# Side-chain replacements in a minibinder against a MerR family regulator

The target was a MerR family transcriptional regulator from Pseudomonadota, or possibly one domain of it: MKIGEIANAAGVTTSRIRFYEKRGIIAPAARGPNGYRDYPEDLIALLRFIEQAQGLGFTLREIASVEVRSGPHPISCAEAIGLLAKKRDAVDALIAEAEERKRRIDSLISELQESQARSED

The starting design was a helical minibinder of 71 residues: SEEEEDYREALRLGRAALRRARSPIVRRALRRLIRGAERRDEKAYNILFYAADQVQFGPPDLLVERLIAEQ

Predicted structure:
Amino acid sequence: MKIGEIANAAGVTTSRIRFYEKRGIIAPAARGPNGYRDYPEDLIALLRFIEQAQGLGFTLREIASVEVRSGPHPISCAEAIGLLAKKRDAVDALIAEAEERKRRIDSLISELQESQARSED
Amino acid sequence: SEEEEDYREALRLGRAALRRARSPIVRRALRRLIRGAERRDEKAYNILFYAADQVQFGPPDLLVERLIAEQ
């Protein structure tokens, strides 16, 4: 398939496909008779997987570390669940850290308000 | 050319991210990267493409960390 057909079917820009190819995230295209890039149709599923994972906050390094298959299912359900669980755990840690920082800020605000009240008496 | 098209897309992504960014540190980093991509600096182009879609998921501090890490 040509790059425009793949881009349309996968819901990505042609510039995005060229970027992934340049970075080695997808295989280099074969050249067709007229010099156009010729991409395998199963690239559509891989591109959708990459975009979905990026939308969930996975980095391209994290995505590239996964061995993917040709065809409509680049990664098994079990593999996908494992990756998502790891990402959820990382997000939970960020939430906990943000909550701790908020608690520390609230405590400092309270301390300063008490100090201000004593000074104004 | 395809190369010019790809740089224009990176610039579009970078400028969109700049409109959303609130941190002065992040805004300064994005302006630097945009100027780099305008000069066709491949490093700036790569960072803008890697980081721009990620801006929407994290606090601004995480955005800064991602921009730095992608260098």
């Amino acid at each position: 398939m040509k790059i425009g057909e793949i881009a349309n079917a996968a819901g990505v820009t042609t510039s995005r496909i060229r970027f992934y190819e340049k970075r080695g995230i997808i295989a280099p295209a074969a050249r067709g008779p007229n010099g156009y890039r010729d991409y395998p149709e199963d690239l559509i599923a891989l591109l959708r997987f990459i975009e979905q994972a990026q939308g969930l906050g996975f980095t391209l390094r994290e995505i590239a570390s996964v061995e993917v298959r040709s065809g409509p299912h680049p990664i098994s359900c079990a593999e996908a669940i494992g990756l998502l669980a790891k990402k959820r755990d990382a997000v939970d840690a960020l939430i906990a850290e943000a909550e701790e920082r908020k608690r520390r800020i609230d405590s400092l605000i309270s301390e300063l308000q008490e100090s201000q009240a004593r000074s104004e008496d | 050319s395809e190369e010019e098209e790809d740089y224009r897309e990176a610039l579009r992504l970078g400028r969109a991210a700049l409109r959303r960014a609130r941190s002065p540190i992040v805004r300064r980093a994005l302006r630097r990267l945009i100027r780099g991509a305008e000069r066709r600096d491949e490093k700036a182009y790569n960072i803008l493409f890697y980081a721009a879609d990620q801006v929407q998921f994290g606090p601004p501090d995480l955005l800064v960390e991602r921009l730095i890490a992608e260098q």

The site was largely helical. One stretch of the target presented Ser15 and Phe19 among the basic side chains of Arg16, Arg18, Lys22 and Arg23. Another offered Glu51, Gln54 and Gly55, then a loop of Gly57, Phe58 and Thr59 leading into Leu60.

All structures and binding outcomes here were computed predictions, and none was measured. Each trial was built on and compared with the best design so far, called the reference. The first reference was the starting design, which the model could not place on the target with confidence.

## Trial 1: Phe49→Leu

When Phe49→Leu was modeled in the binder's third helix, the complex was destabilized. Leucine kept the position hydrophobic but gave up the aromatic ring. Neither design had a reliable pose, so no particular contact could be blamed, and Phe49 stayed.

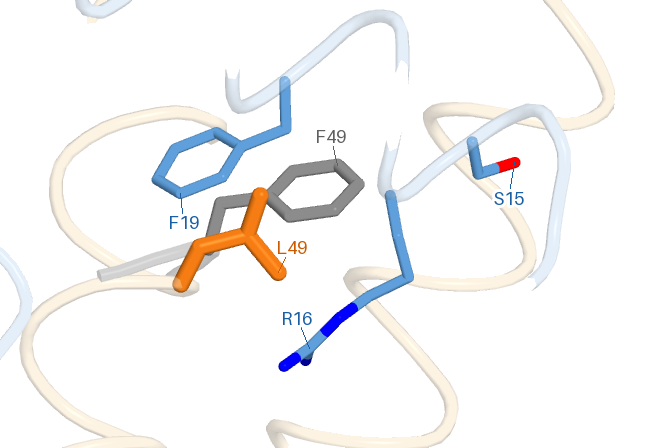
Phe49→Leu beside target Ser15, Arg16 and Phe19, with the old side chain in gray, the new one in orange and target residues in blue. Each close-up shows one of several predicted models, with close polar atoms joined by dashes; the description keeps to bonds found in a majority of the models.

## Trial 2: Tyr45→Met

With Tyr45→Met, one turn earlier on the same helix, the predicted grip on the target was looser than before. A flexible thioether took the place of a rigid phenol, but the binder's placement remained too uncertain to show why that mattered.

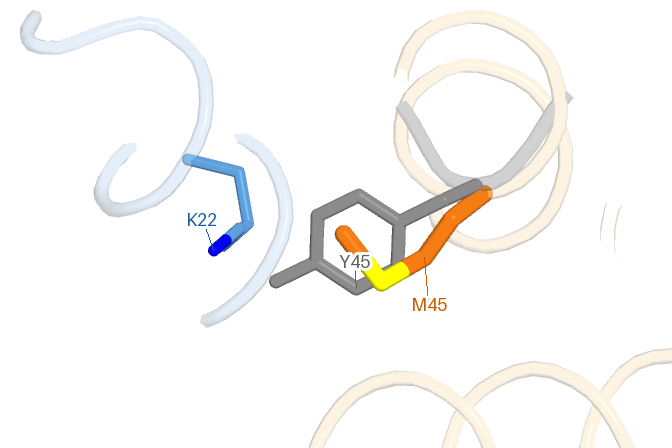
Tyr45→Met near target Lys22, with the old binder laid onto the new pose.

## Trial 3: Tyr45→Val

For the Tyr45→Val variant, binding was expected to be weaker than the reference's. Again there was no trustworthy pose. Since a small, branched hydrophobe had lost ground as a flexible one had, hydrophobicity alone seemed insufficient here.

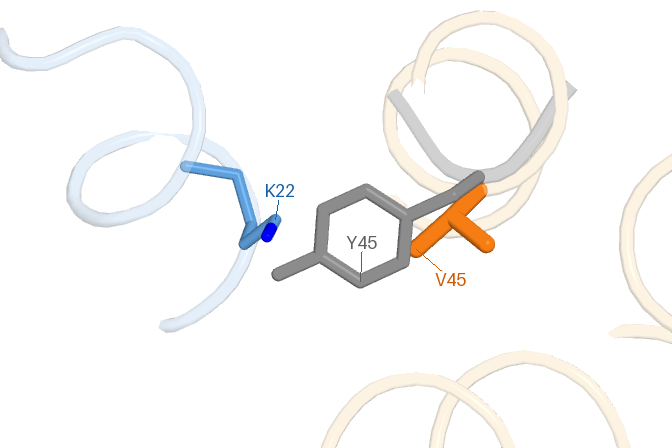
Tyr45→Val and target Lys22, with the old binder superposed on the new pose.

## Trial 4: Tyr45→Glu and Phe49→Asp

The model suggested that Tyr45→Glu with Phe49→Asp left affinity lower than before. Carboxylates might seem a natural match for so basic a site, but trading both rings for them produced no settled pose. The starting design remained the reference.

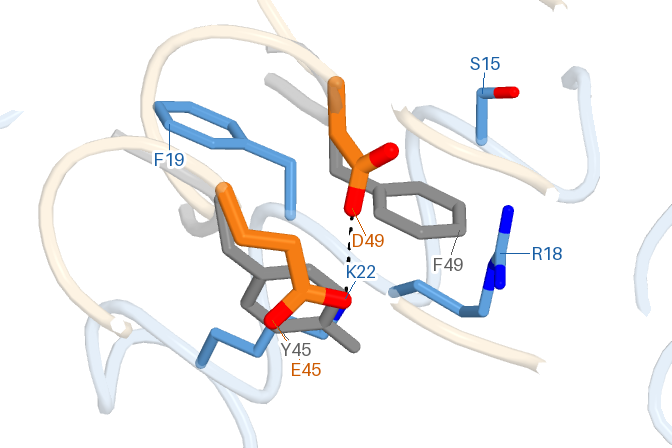
Tyr45→Glu and Phe49→Asp with target Ser15, Arg18, Phe19 and Lys22, the old binder overlaid on the new pose.

## Trial 5: Pro59→Val

Pro59→Val, in the loop after the binder's third helix, stabilized the modeled complex and was carried forward. The binder now had a credible pose, with Val59 against target Gly57. Glycine leaves its backbone open to a small hydrophobic neighbor, and removing proline may also have let the loop adjust. In this pose binder Tyr45 lay against target Phe19, a possible reason for the earlier preference for tyrosine.

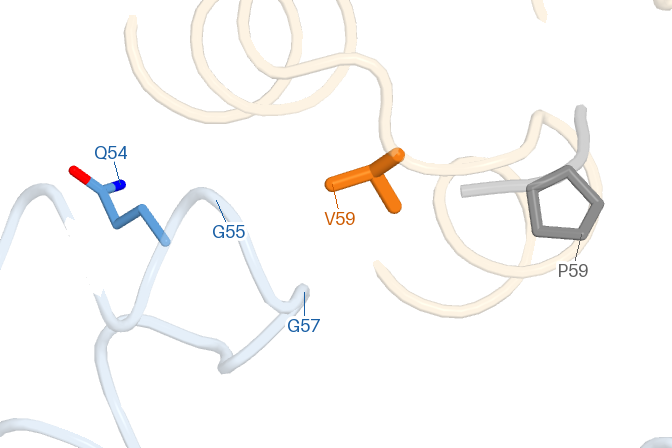
Pro59→Val by target Gln54, Gly55 and Gly57, with the old binder laid onto the new pose.

## Trial 6: Glu9→Arg

The Glu9→Arg variant's predicted grip was far looser than the reference's. Glu9, in the binder's first helix, had rested against target Ser15, and with arginine the pose became uncertain. Reversing the charge near the target's arginines plausibly introduced repulsion, so the glutamate looked the better match, and it stayed.

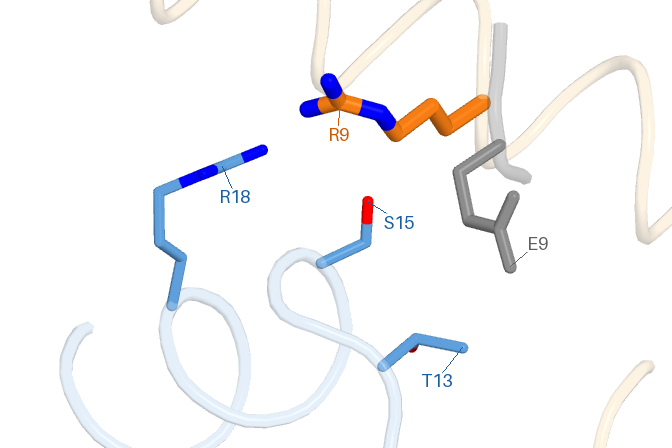
Glu9→Arg with target Thr13, Ser15 and Arg18.

## Trial 7: Asp6→Tyr

For Asp6→Tyr, also in the first helix, expected binding was much weaker than the reference's. Asp6 had fitted against target Ser15 and Arg18, hydrogen-bonding to the first and forming a salt bridge with the second. A bulky, neutral tyrosine could not supply that ion pair, which may explain why the binder lost its defined placement.

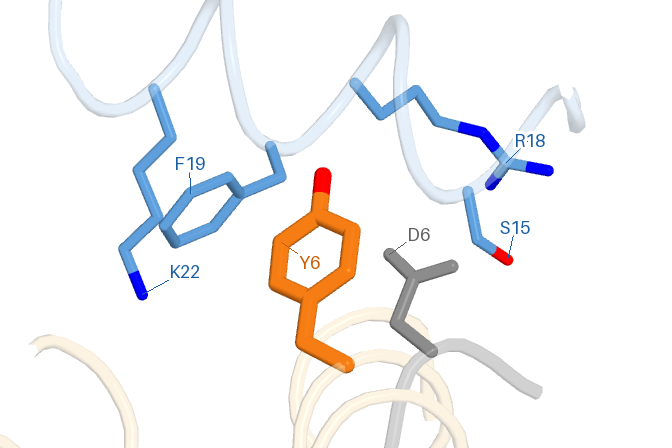
Asp6→Tyr among target Ser15, Arg18, Phe19 and Lys22.

## Trial 8: Tyr50→Ile

The model suggested that Tyr50→Ile, in the third helix, left affinity about where it was. Tyr50 had touched target Thr59 and Leu60 and hydrogen-bonded to the backbone of Phe58 and Leu60. Isoleucine gave up those bonds but met target Phe19 and Leu60, while binder Asn46 also reached Phe19. The new packing may have offset the polar losses. The reference kept Tyr50.

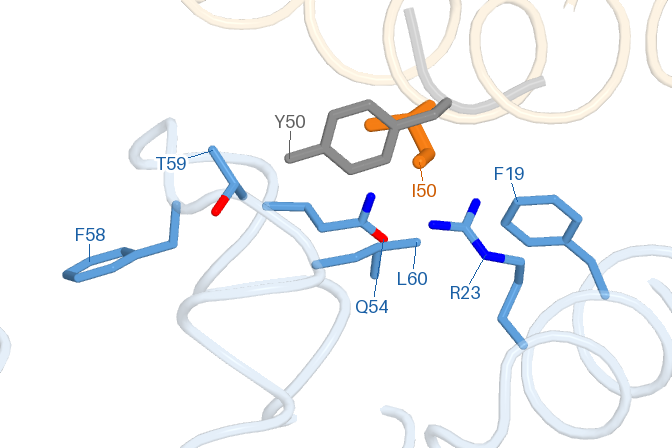
Tyr50→Ile with target residues including Phe19, Phe58, Thr59 and Leu60.

## Trial 9: Glu5→Tyr and Tyr45→Trp

When Glu5→Tyr and Tyr45→Trp were modeled together, the complex was destabilized. Binder Glu5 had formed a salt bridge with target Arg18, and Tyr45 had leaned on target Phe19, whereas the variant could not be placed reliably. The lost charge, the larger ring or both could have been responsible, and neither replacement was kept.

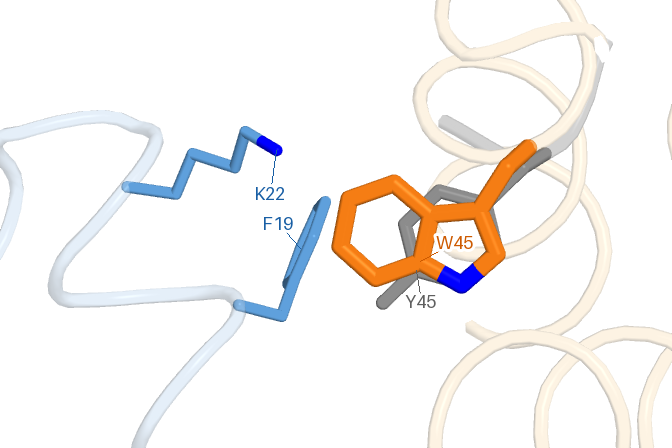
Tyr45→Trp beside target Phe19 and Lys22.

## Trial 10: Asp53→Thr

The Asp53→Thr variant's computed grip was tighter than before, and it became the reference. On the third helix, Asp53 had made a salt bridge to target Arg16 and a hydrogen bond to target Gln54, but sat close to the like charge of target Glu51. Threonine packed against Arg16 and hydrogen-bonded to it, and binder Asn46 gained contact with target Phe19. A neutral hydroxyl probably held the arginine without repelling the glutamate.

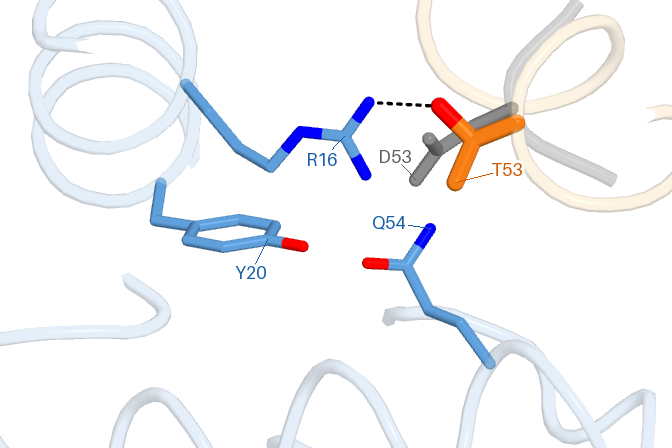
Asp53→Thr with target Arg16, Tyr20 and Gln54.

## Trial 11: Glu42→Ser

For Glu42→Ser, early in the third helix, binding was expected to be on par with the reference's. Glu42 had lain against target Lys22 in a salt bridge, while serine made no lasting contact. Binder Asp6 paired with Lys22 instead, perhaps compensating. The replacement was not carried forward.

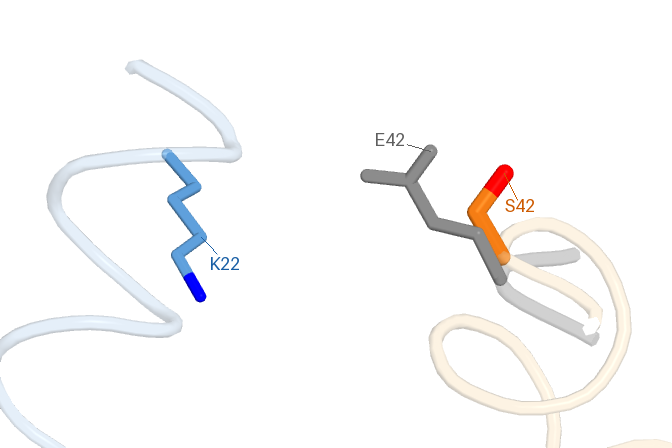
Glu42→Ser next to target Lys22.

## Trial 12: Phe57→Lys

According to the model, Phe57→Lys, late in the third helix, raised affinity, and it was retained. Both side chains lay along target Glu51, Gln54 and Gly55, but lysine added a salt bridge to Glu51. Its methylenes apparently stood in for the ring while its amine matched the local charge. The gain came even though binder Glu42 no longer packed against target Lys22.

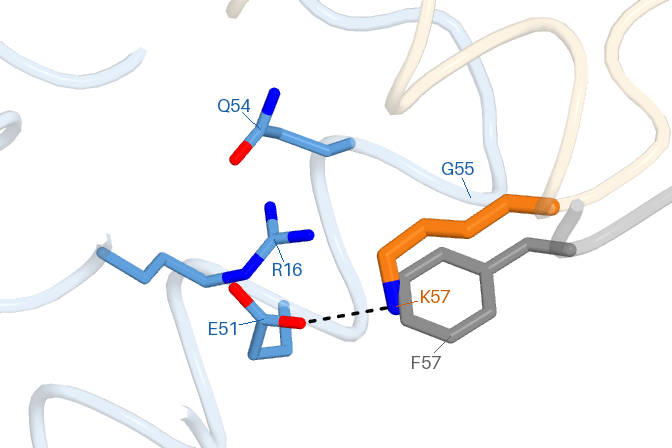
Phe57→Lys with target Arg16, Glu51, Gln54 and Gly55.

## Trial 13: Glu9→Asn

When Glu9→Asn was modeled, the complex was greatly destabilized. The local contacts did not explain this, since asparagine still touched target Ser15 and even added a hydrogen bond to it. Farther off, binder Gln54 met target Gln54, binder Thr53 lost its packing against target Arg16, and binder Lys57 approached that arginine's like charge. Taken with Glu9→Arg, the result suggested that the negative charge at position 9 mattered.

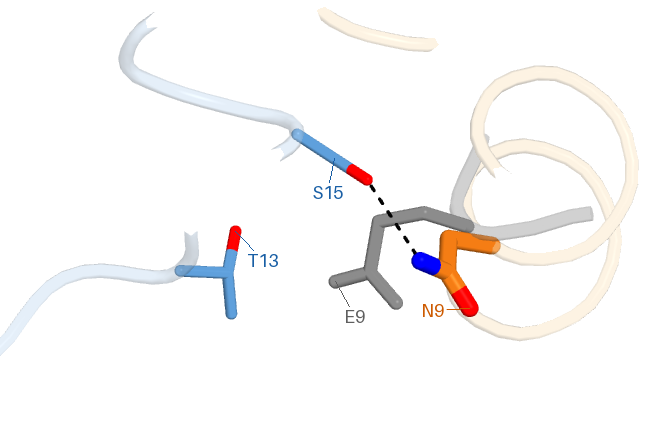
Glu9→Asn beside target Thr13 and Ser15.

## Trial 14: Tyr50→Glu and Gln54→Phe

With Tyr50→Glu and Gln54→Phe in its third helix, the binder's predicted grip was far tighter, and both replacements entered the reference. Tyr50 had rested on target Thr59 and Leu60. Glutamate kept the Leu60 contact, hydrogen-bonded to that residue's backbone and formed a salt bridge with target Arg23.

At binder position 54, a hydrogen bond to the backbone of target Phe58 gave way to a ring lying across target Gln54, Gly57, Phe58 and Thr59. Either the charge pairing or the broader packing could have helped, and this trial could not separate them.

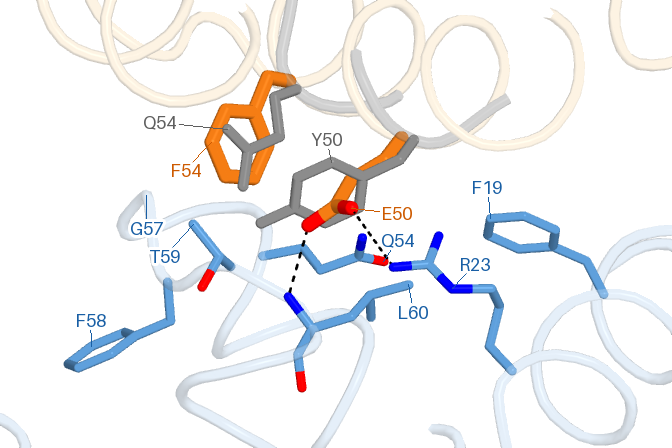
Tyr50→Glu and Gln54→Phe with target residues including Arg23, Gln54, Gly57, Phe58, Thr59 and Leu60.

## Trial 15: Glu5→Asp

For Glu5→Asp, expected binding was about equal to the reference's. The shorter acid lost the salt bridge to target Arg18 and only grazed that residue and Ser15. That bridge seemed dispensable, perhaps because binder Glu2 and Asp6 also engaged Arg18 in the reference. Glu5 stayed.

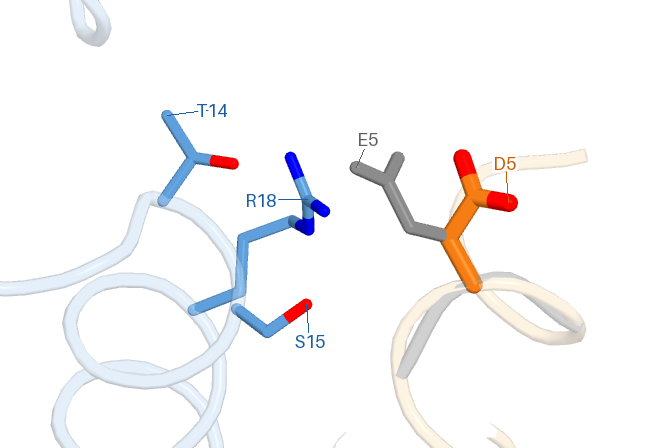
Glu5→Asp near target Thr14, Ser15 and Arg18.

## Trial 16: Glu50→Phe and Leu62→Met

The model suggested that Glu50→Phe with Leu62→Met left affinity far lower than before. Phe50 touched target Thr59 and Leu60 but lacked the Arg23 salt bridge and the backbone hydrogen bond, and binder Phe54 lost contact with Thr59. In the fourth helix, Met62 reached target Leu94, Glu97 and Ala98, where leucine had only brushed Leu94. Losing the glutamate's polar contacts seemed the likelier cause, although methionine was not tested alone.

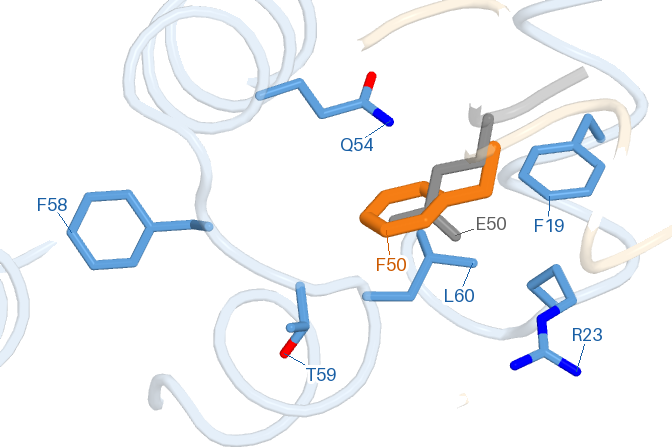
Glu50→Phe with target residues including Arg23, Thr59 and Leu60.

## Trial 17: Phe54→Gln and Ala69→Glu

When Phe54→Gln and Ala69→Glu were modeled, the complex was essentially unaffected, and the reference stood. Binder Gln54 touched target Gly57 and recovered its hydrogen bond to the Phe58 backbone in place of the ring's wider packing. Position 69, in the fourth helix, made no persistent target contact with either side chain. Unless Glu69 compensated indirectly, this pointed to Glu50 as the main source of the gain in trial 14.

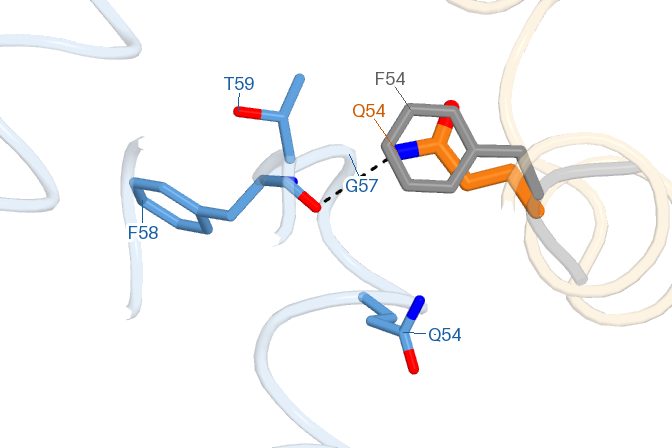
Phe54→Gln against target Gln54, Gly57, Phe58 and Thr59.

## The design with Tyr50→Glu, Asp53→Thr, Gln54→Phe, Phe57→Lys and Pro59→Val

The best design of the series came from trial 14. It ranked far above the start in predicted binding and had a confidently modeled interface. Its sequence was: SEEEEDYREALRLGRAALRRARSPIVRRALRRLIRGAERRDEKAYNILFEAATFVQKGVPDLLVERLIAEQ

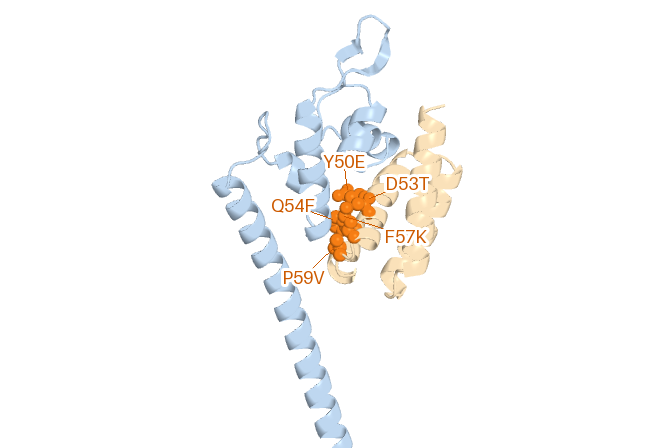
The whole final complex, with the target in pale blue, the binder in pale orange and side chains that differ from the start as orange spheres.

## What the predictions favored

On the binder's first helix, the predictions favored an acidic face. Glu2 paired with target Arg18 and Arg37, Asp6 held Ser15 and Arg18, and Glu9 rested on Ser15. Tyrosine at position 6 and arginine or asparagine at position 9 were very costly, whereas position 5 tolerated a shorter acid.

On the third helix, they favored keeping Tyr45 and Phe49, both of which met target Phe19, though most of those comparisons rested on uncertain poses. Beyond these rings, the preferred side chains matched the local charge: Glu50 for target Arg23 and the Leu60 backbone, neutral Thr53 for target Arg16, and Lys57 for target Glu51. Binder position 54 appeared to accept phenylalanine or glutamine. In the loop, valine at 59 suited target Gly55 and Gly57, while binder Leu67, never varied, touched target Thr59.

The predictions argued against removing the charge at binder position 6 or 9, and probably at 50, against trading the rings at 45 and 49 for aliphatic or acidic side chains, and against placing an acid beside target Glu51.